# Minibinder swaps against an endoribonuclease L-PSP/chorismate mutase-like domain-containing protein

The target is the endoribonuclease L-PSP/chorismate mutase-like domain-containing protein from Sar, or possibly one domain of it.

Target sequence: MATAARLRELGIVLPVFQEAVGTYRKCIRDGNRLLTSTHFGMDENGKLVPGKVGEGDLATISPVQAETLARNAGLRLLSTLSHHLGGDLDRVEQVIKLVGVVNGTPDFSGHGKVIDGCCDVLCDVLGEERGKGVRTCLGSGSLAAAVTVDLEVRVRD

Starting binder: DKLEEFAEMMRDFAEFMQSFRQEFQERMREVGSNGEAARRERRAFRFFMEMAVDAFQEQVANWKASQ

Structure prediction before any mutation:
């Protein structure tokens, strides 16, 4: 499978998928679409990283670090999709829409660049055409981790 | 050794949750304790609490798989 080969070439091992224990699903299939809930950005060890993204004194997370957290959230999205597709990411026909939210300081305006981390890993694994959809990048006075992402994809049988 | 690694994961998660709660408390001071804005903040907090717990369980599962 092409995506399995890409993962090996990139040296990527997808994180283990876990079902949600709360009152929500991580992913649901509706016809030829998969829709995910929010996935938090995590560091390389899977640790949740709290804080505000920015370059000033109010920030505890740099934009570069946040971009890496977004890349790792993208790997978690891929794990979720893979689980719901029987381990076969070649069944992802097209990424339709990505929503990224950055918990930035009030003066931060680099949301798109941060979310590029997620977009990049999706393209690395799925390819430029399949991995690149429309996207919305938002700021937030959110209470959560530095970065969150969620995804809608079209899949084939 | 394995126990010490798990204890560190637990301490890190507790610190994350404390930071998360502190951010929520700051938001509540800004929006007040009543009204529509306060209700929205509480709903968001509960939602992200559930997701943080699930994310931590995923971290533990990945740690176990790496043993």
């Amino acid at each position: 499978m092409a995506t399995a080969a890409r993962l090996r070439e990139l040296g990527i091992v997808l994180p283990v998928f876990q079902e949600a224990v709360g009152t929500y699903r991580k992913c649901i299939r509706d016809g030829n679409r998969l829709l995910t809930s929010t996935h938090f950005g995590m560091d390389e060890n899977g640790k949740l990283v709290p804080g505000k993204v920015g370059e000033g004194d109010l920030a505890t997370i740099s934009p570069v670090q946040a971009e890496t957290l977004a890349r790792n959230a993208g790997l978690r999205l891929l794990s979720t999709l893979s689980h719901h597709l029987g381990g076969d990411l070649d069944r992802v026909e097209q990424v339709i829409k990505l929503v990224g939210v950055v918990n930035g300081t009030p003066d931060f305006s680099g949301h798109g660049k941060v979310i590029d981390g997620c977009c990049d890993v999706l393209c690395d694994v799925l390819g430029e055409e399949r991995g690149k959809g429309v996207r919305t990048c938002l700021g937030s006075g959110s209470l959560a981790a530095a970065v969150t992402v969620d995804l809608e994809v079209r899949v084939r049988d | 050794d394995k126990l010490e690694e798990f204890a560190e994961m637990m301490r890190d998660f507790a610190e994350f949750m404390q930071s998360f709660r502190q951010e929520f408390q700051e938001r509540m001071r800004e929006v007040g304790s009543n009204g529509e804005a306060a209700r929205r903040e509480r709903r968001a907090f509960r939602f992200f609490m559930e997701m943080a717990v699930d994310a931590f369980q995923e971290q533990v599962a990945n740690w176990k798989a790496s043993q």

All structures here are modeled, so every effect on binding is a prediction, not a measurement.

## Step 1: F16Y+F56Y

Binder F16, in helix 1, rests on target L48, V49, P50 and A145; binder F56, in helix 2, grazes target L48. As a result of these swaps, predicted affinity is lost. No reliable pose emerges. The added hydroxyls may suit this nonpolar patch poorly. The starting binder remains the parent sequence, which changes only when a step improves on it.

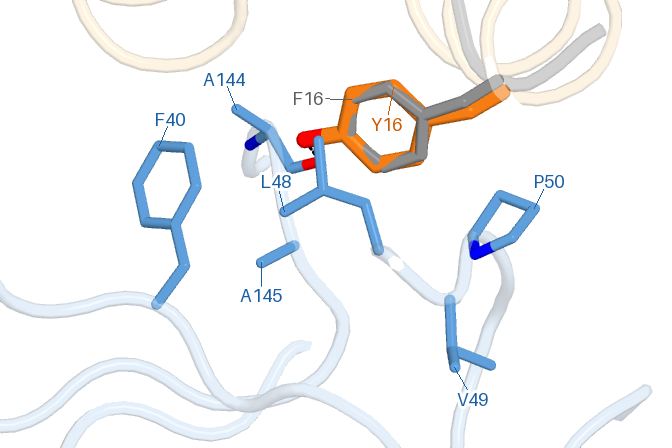
F16Y near target L48, V49, P50 and A145, with the old side chain gray, the new one orange and target residues blue. Dashes in these pictures mark polar contacts in a single prediction; a bond that most other predictions lack is treated as absent in the text.

## Step 2: D12N+F45L

Binder D12 forms a salt bridge with target K47, and binder F45 covers target L143. Scoring the pair suggests poorer binding. Placement is uncertain, but removing either the charge or the aromatic surface could be responsible.

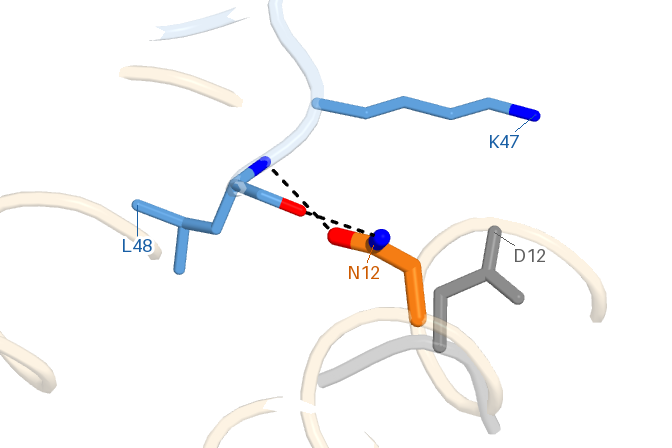
D12N beside target K47 and L48.

## Step 3: F16L+F48Q+E50D

Binder F16 lies along target L48 to P50, binder F48 meets target F40 and A144, and binder E50 hydrogen-bonds to target T23. The predicted direction for binding is downward. Without a dependable pose, the three changes cannot be untangled.

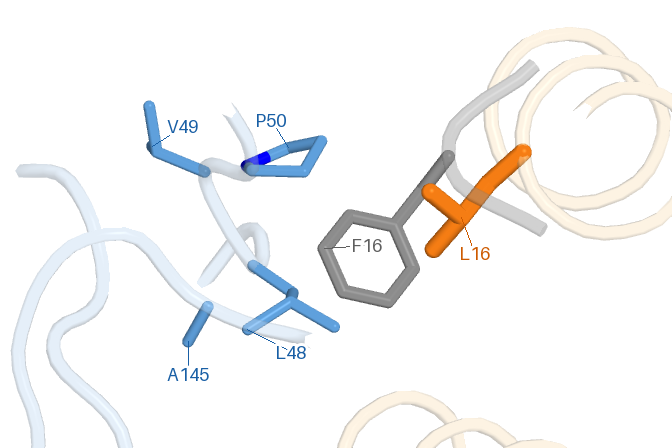
F16L with target L48, V49, P50 and A145.

## Step 4: E23Y+A52F+E58T

Binder E23 pairs with target K52, binder E58 pairs with target K26 and R76, and binder A52 just reaches target F40 and L48. Relative to the parent sequence, the modeled interaction is much weaker. The binder finds no convincing position. Stripping two acids from their basic partners is a likely cost, and phenylalanine may add crowding.

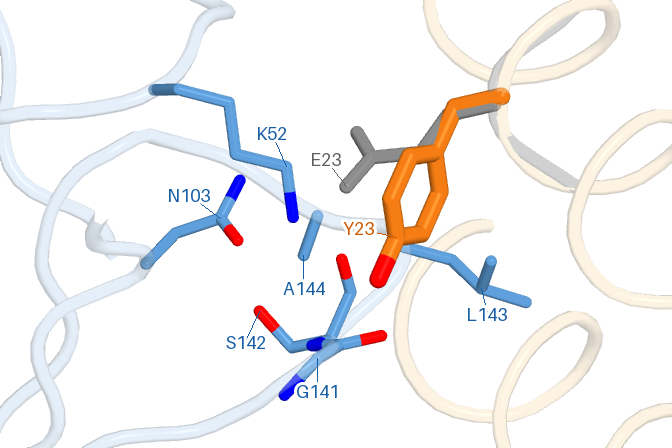
E23Y laid onto the earlier pose, near target K52, S142 and L143.

## Step 5: F20Y+F48Q

Binder F20 contacts target L143 and A144, while binder F48 contacts target F40 and A144. For predicted binding, the pair is beneficial, and both swaps enter the parent sequence.

Binder Y20 keeps the old ring's contacts, and Q48 hydrogen-bonds to the backbone of target A144. An amide plausibly suits this loop's accessible backbone, though neither swap is isolated. F48Q need not have caused the setback in step 3.

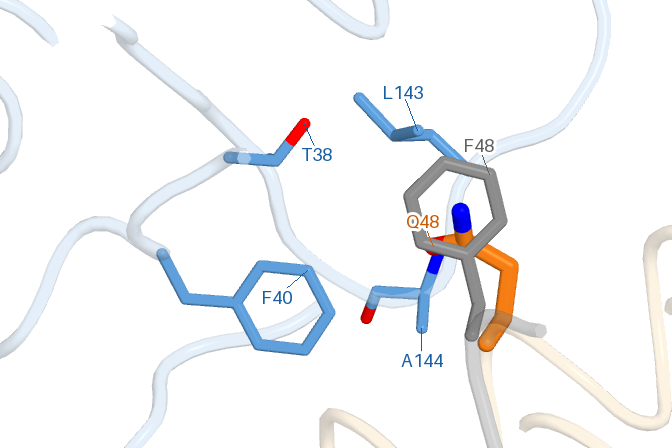
F48Q among target T38, F40, L143 and A144.

## Step 6: F16V+S19W

Binder F16 now touches target L48, P50 and A144; binder S19 has no stable partner. With these swaps, computed affinity is lost, and the pose is unresolved. Three different replacements of F16 have now accompanied declines, suggesting that phenylalanine fits this patch particularly well.

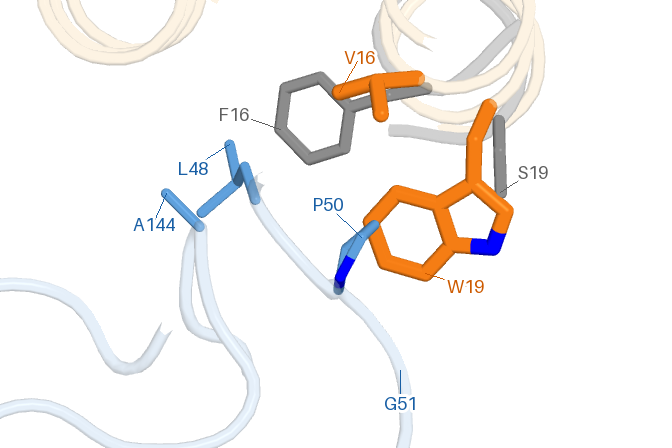
F16V+S19W near target L48, P50, G51 and A144.

## Step 7: Q18A+A52M

Binder Q18 makes no lasting contact, and binder A52 brushes target F40 and L48. Scoring suggests essentially unchanged binding, so neither swap is kept. Binder M52 settles against target F40 and A144, but binder Q48 loses its backbone hydrogen bond. The two effects may cancel.

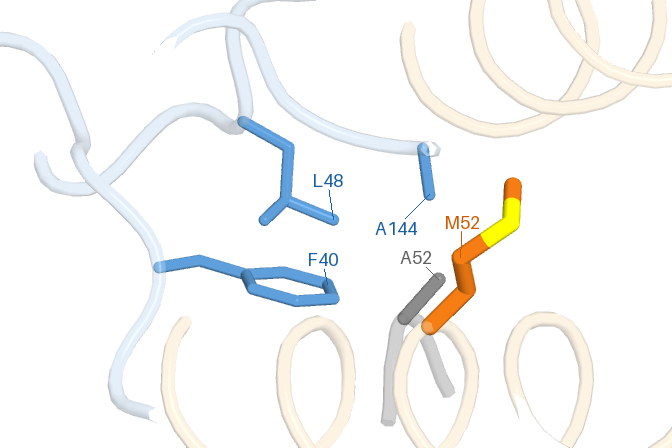
A52M with target F40, L48 and A144.

## Step 8: E50M+D54H

Binder E50 hydrogen-bonds to target T23, and binder D54 to target Y24 and the V21 backbone. Predicted binding moves sharply downward. No trustworthy pose remains. A bulkier histidine probably cannot reproduce the short aspartate's hydrogen bonds, although E50M may also contribute.

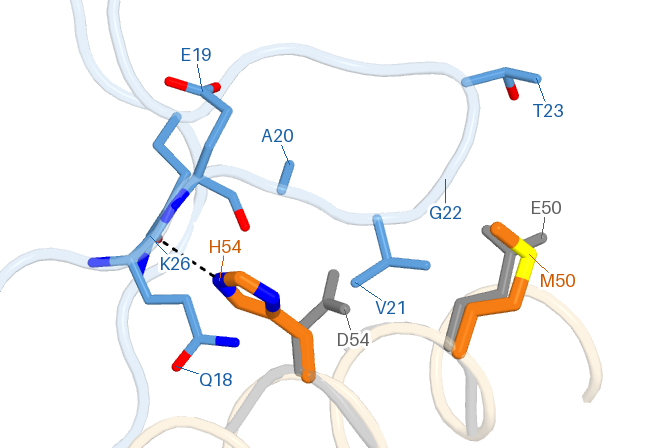
E50M+D54H along target A20, V21, G22, T23 and K26.

## Step 9: S19W+M51L+N62S

Binder S19 lacks a steady contact, M51 sits on target Y24, T38 and F40, and binder N62 meets target P15 and V16. Relative to the parent sequence, the predicted interaction is stronger. All three swaps carry forward.

Binder W19 spreads over target P50, G51 and A144. Leucine keeps methionine's partners, and serine preserves the hydrogen bond to the target V16 backbone. A broad ring against proline is a plausible gain, which points further toward F16V as the problem in step 6.

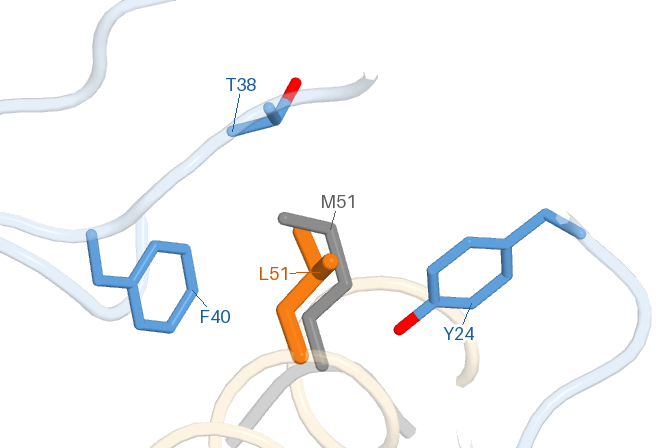
M51L against target Y24, T38 and F40.

## Step 10: E8Q+M49R+A52M

Binder E8 and M49 have no regular target partners, and A52 skims target F40 and L48. For predicted binding, this set is strongly detrimental. Binder M52 engages target F40, L48 and A144, while binder Q48 leaves target L143. These shifts hardly explain so large a drop; a charge at binder position 49 might disturb packing between the helices.

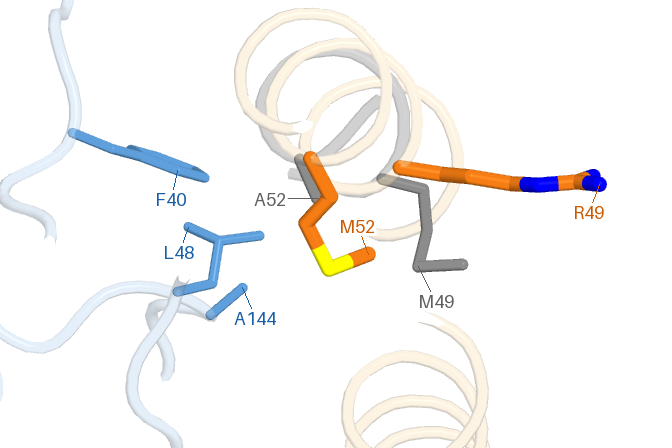
A52M+M49R with target F40, L48 and A144.

## Step 11: W19H+Q48M+L51M+S62N

Binder W19 covers target P50, G51 and A144, and binder L51 meets target Y24, T38 and F40. Binder Q48 and S62 bond to the target backbone at A144 and V16. As a result of the swaps, expected affinity falls.

Binder H19 reaches only target P50, and binder M48 lacks glutamine's hydrogen bond. Either loss could matter, as could the return to the starting residues at 51 and 62.

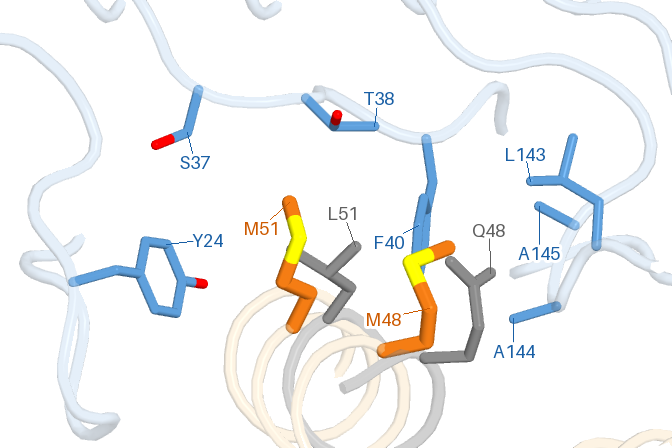
Q48M+L51M near target Y24, T38, F40 and A144.

## Step 12: Q25E+V53Q

Binder Q25 has no persistent contact, and V53 lightly touches target V21. Scoring suggests about the same binding, and the parent sequence stands. Binder Q53 leans more fully on target V21, apparently to little effect.

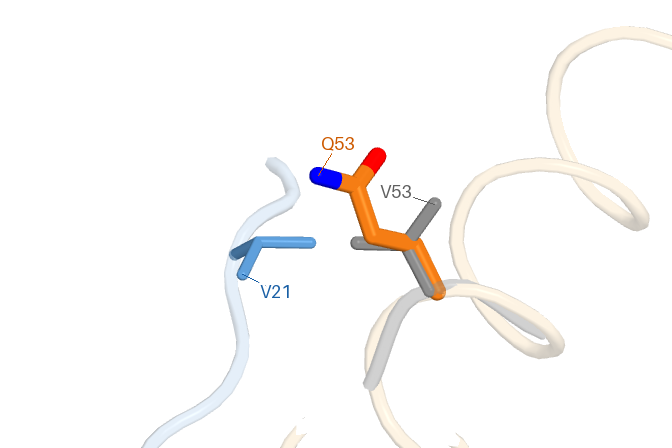
V53Q beside target V21.

## Step 13: F6L+A38R+A44H+F47H

Of these binder residues, only F47 consistently touches the target, at Y24. The predicted direction for binding is upward, and all four swaps join the parent sequence.

Binder H44 hydrogen-bonds to both the backbone and side chain of target S142, while binder H47 stays on target Y24. Binder L6 and R38 gain no steady partners. The new polar contacts are the likeliest explanation, though A44H is not tested alone.

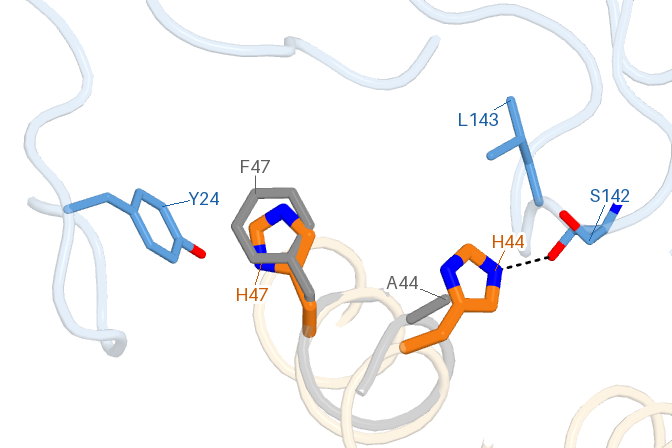
A44H+F47H with target Y24, S142 and L143.

## Step 14: E50F+L51F+S62G

Binder E50 lies along target V21, G22 and Y24; binder L51 meets target Y24, T38 and F40; binder S62 bonds to target V16. Relative to the parent sequence, the computed interaction is far weaker.

Both rings make contact, but binder H47 and D54 stop packing against target Y24, and the hydrogen bond to target V16 disappears. The added bulk may displace useful neighbors, and glycine may loosen the helix end.

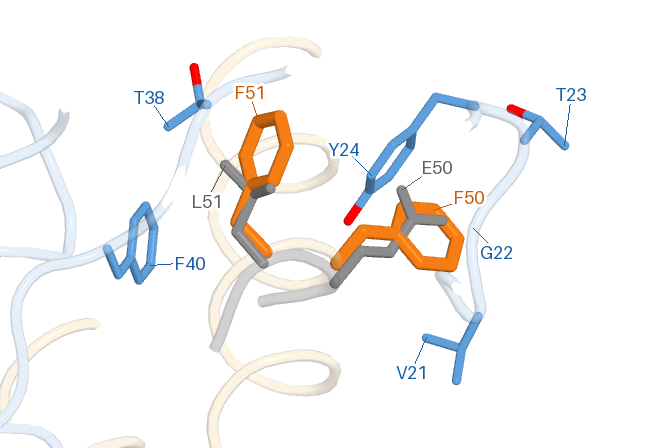
E50F+L51F near target G22, Y24, T38 and F40.

## Step 15: F13M+Q48T+L51M+S62D

Binder F13 rests on target L48, and binder L51 on the patch around target F40. Binder Q48 and S62 both bond to target backbone. For modeled binding, the combination is highly detrimental. With no credible pose the cause is unclear, though threonine may be too short to replace glutamine's bond.

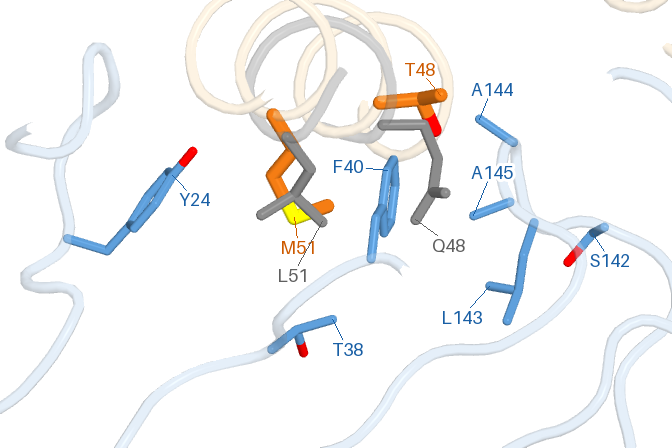
L51M+Q48T laid onto the earlier pose, with target Y24, F40, L143 and A144.

## Step 16: K2P+A52M+V53Q

Binder K2 has no settled contact, A52 grazes target F40 and L48, and binder V53 meets target V21. With these swaps, predicted affinity is lost.

Binder M52 reaches target L48 and A144, but binder Q53 scarcely meets target V21 and binder L51 leaves target T38. Once again, methionine at 52 seems to gain contacts at its neighbors' expense.

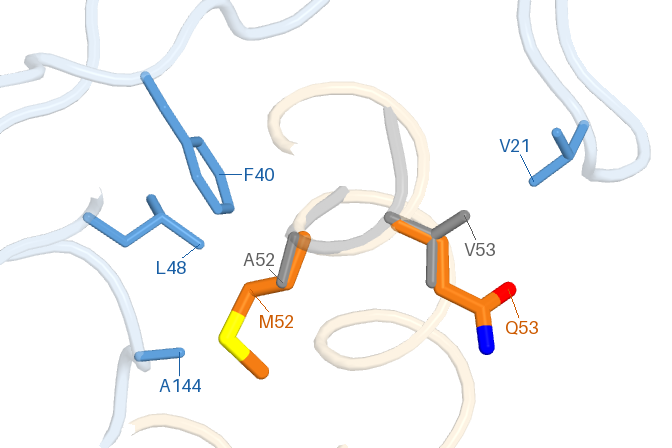
A52M+V53Q near target V21, F40, L48 and A144.

## Step 17: Y20N+E23A+A55F+A61D

In helix 1, binder Y20 engages target S142 to A144, and E23 pairs with target K52. In helix 2, binder A55 faces target M42 and L48, and A61 faces target V16 and Q18. Scoring suggests much poorer binding. The pose is indeterminate. Losing a ring and a salt bridge while enlarging two interface alanines offers several possible causes.

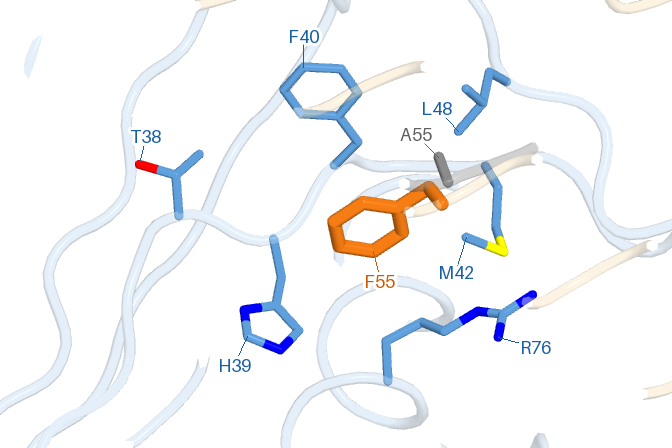
A55F among target F40, M42, L48 and R76.

## Step 18: L51I+A52L+D54T+A61F

Binder L51 and A52 lie by target F40, binder D54 bonds to target V21 and Y24, and binder A61 touches target V16 and Q18. Predicted binding heads steeply downward, and no clear placement results. Beta-branched isoleucine and threonine may strain the helix, while the aspartate's bonds are probably lost.

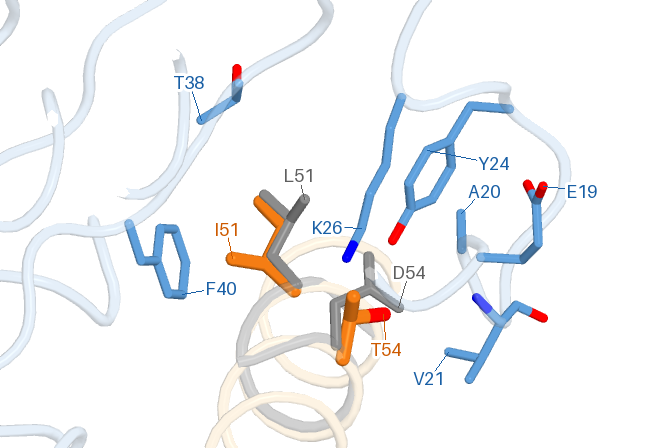
L51I+D54T laid onto the earlier pose, near target V21, Y24, K26 and F40.

## What the target wants from a binder

The best design comes from step 13 and is predicted to bind far better than the start, with a confidently modeled interface. It carries F6L+S19W+F20Y+A38R+A44H+F47H+F48Q+M51L+N62S.

Final sequence: DKLEELAEMMRDFAEFMQWYRQEFQERMREVGSNGEARRRERRHFRHQMELAVDAFQEQVASWKASQ

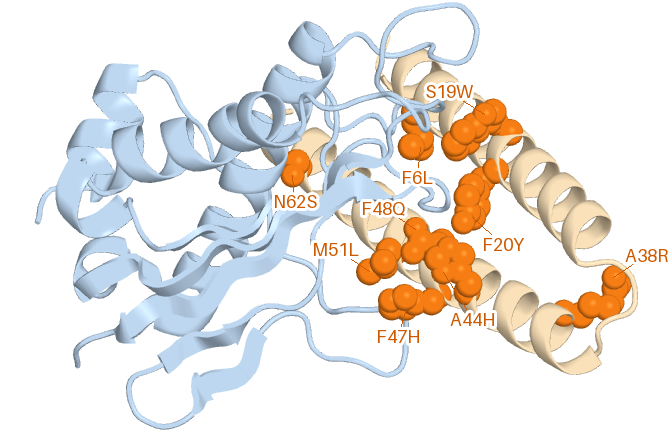
The final complex, with the target pale blue, the binder pale orange and side chains that differ from the start as orange spheres.

Every step combines swaps, so preferences at single positions are inferences. On binder helix 1, the predictions favor aromatic F13, F16 and W19 over the target loop from L48 to G51, and binder Y20 against target L143 and A144. Acidic binder D12 and E23 flank these rings, pairing with target K47 and K52.

On helix 2, they favor side chains that hydrogen-bond to loop backbone: binder H44 to target S142, Q48 to target A144, D54 to target V21 and S62 to target V16. Binder L51 supplies a medium-sized nonpolar group for target Y24, T38 and F40, and binder E58 supplies an acid for target R76.

The predictions argue against replacing binder F16 or D54, removing the salt-bridging acids, or putting a charge at binder position 49. They also favor keeping binder A52, A55 and A61 small and avoiding rings at 50 and 51, since no step that adds such bulk improves predicted binding.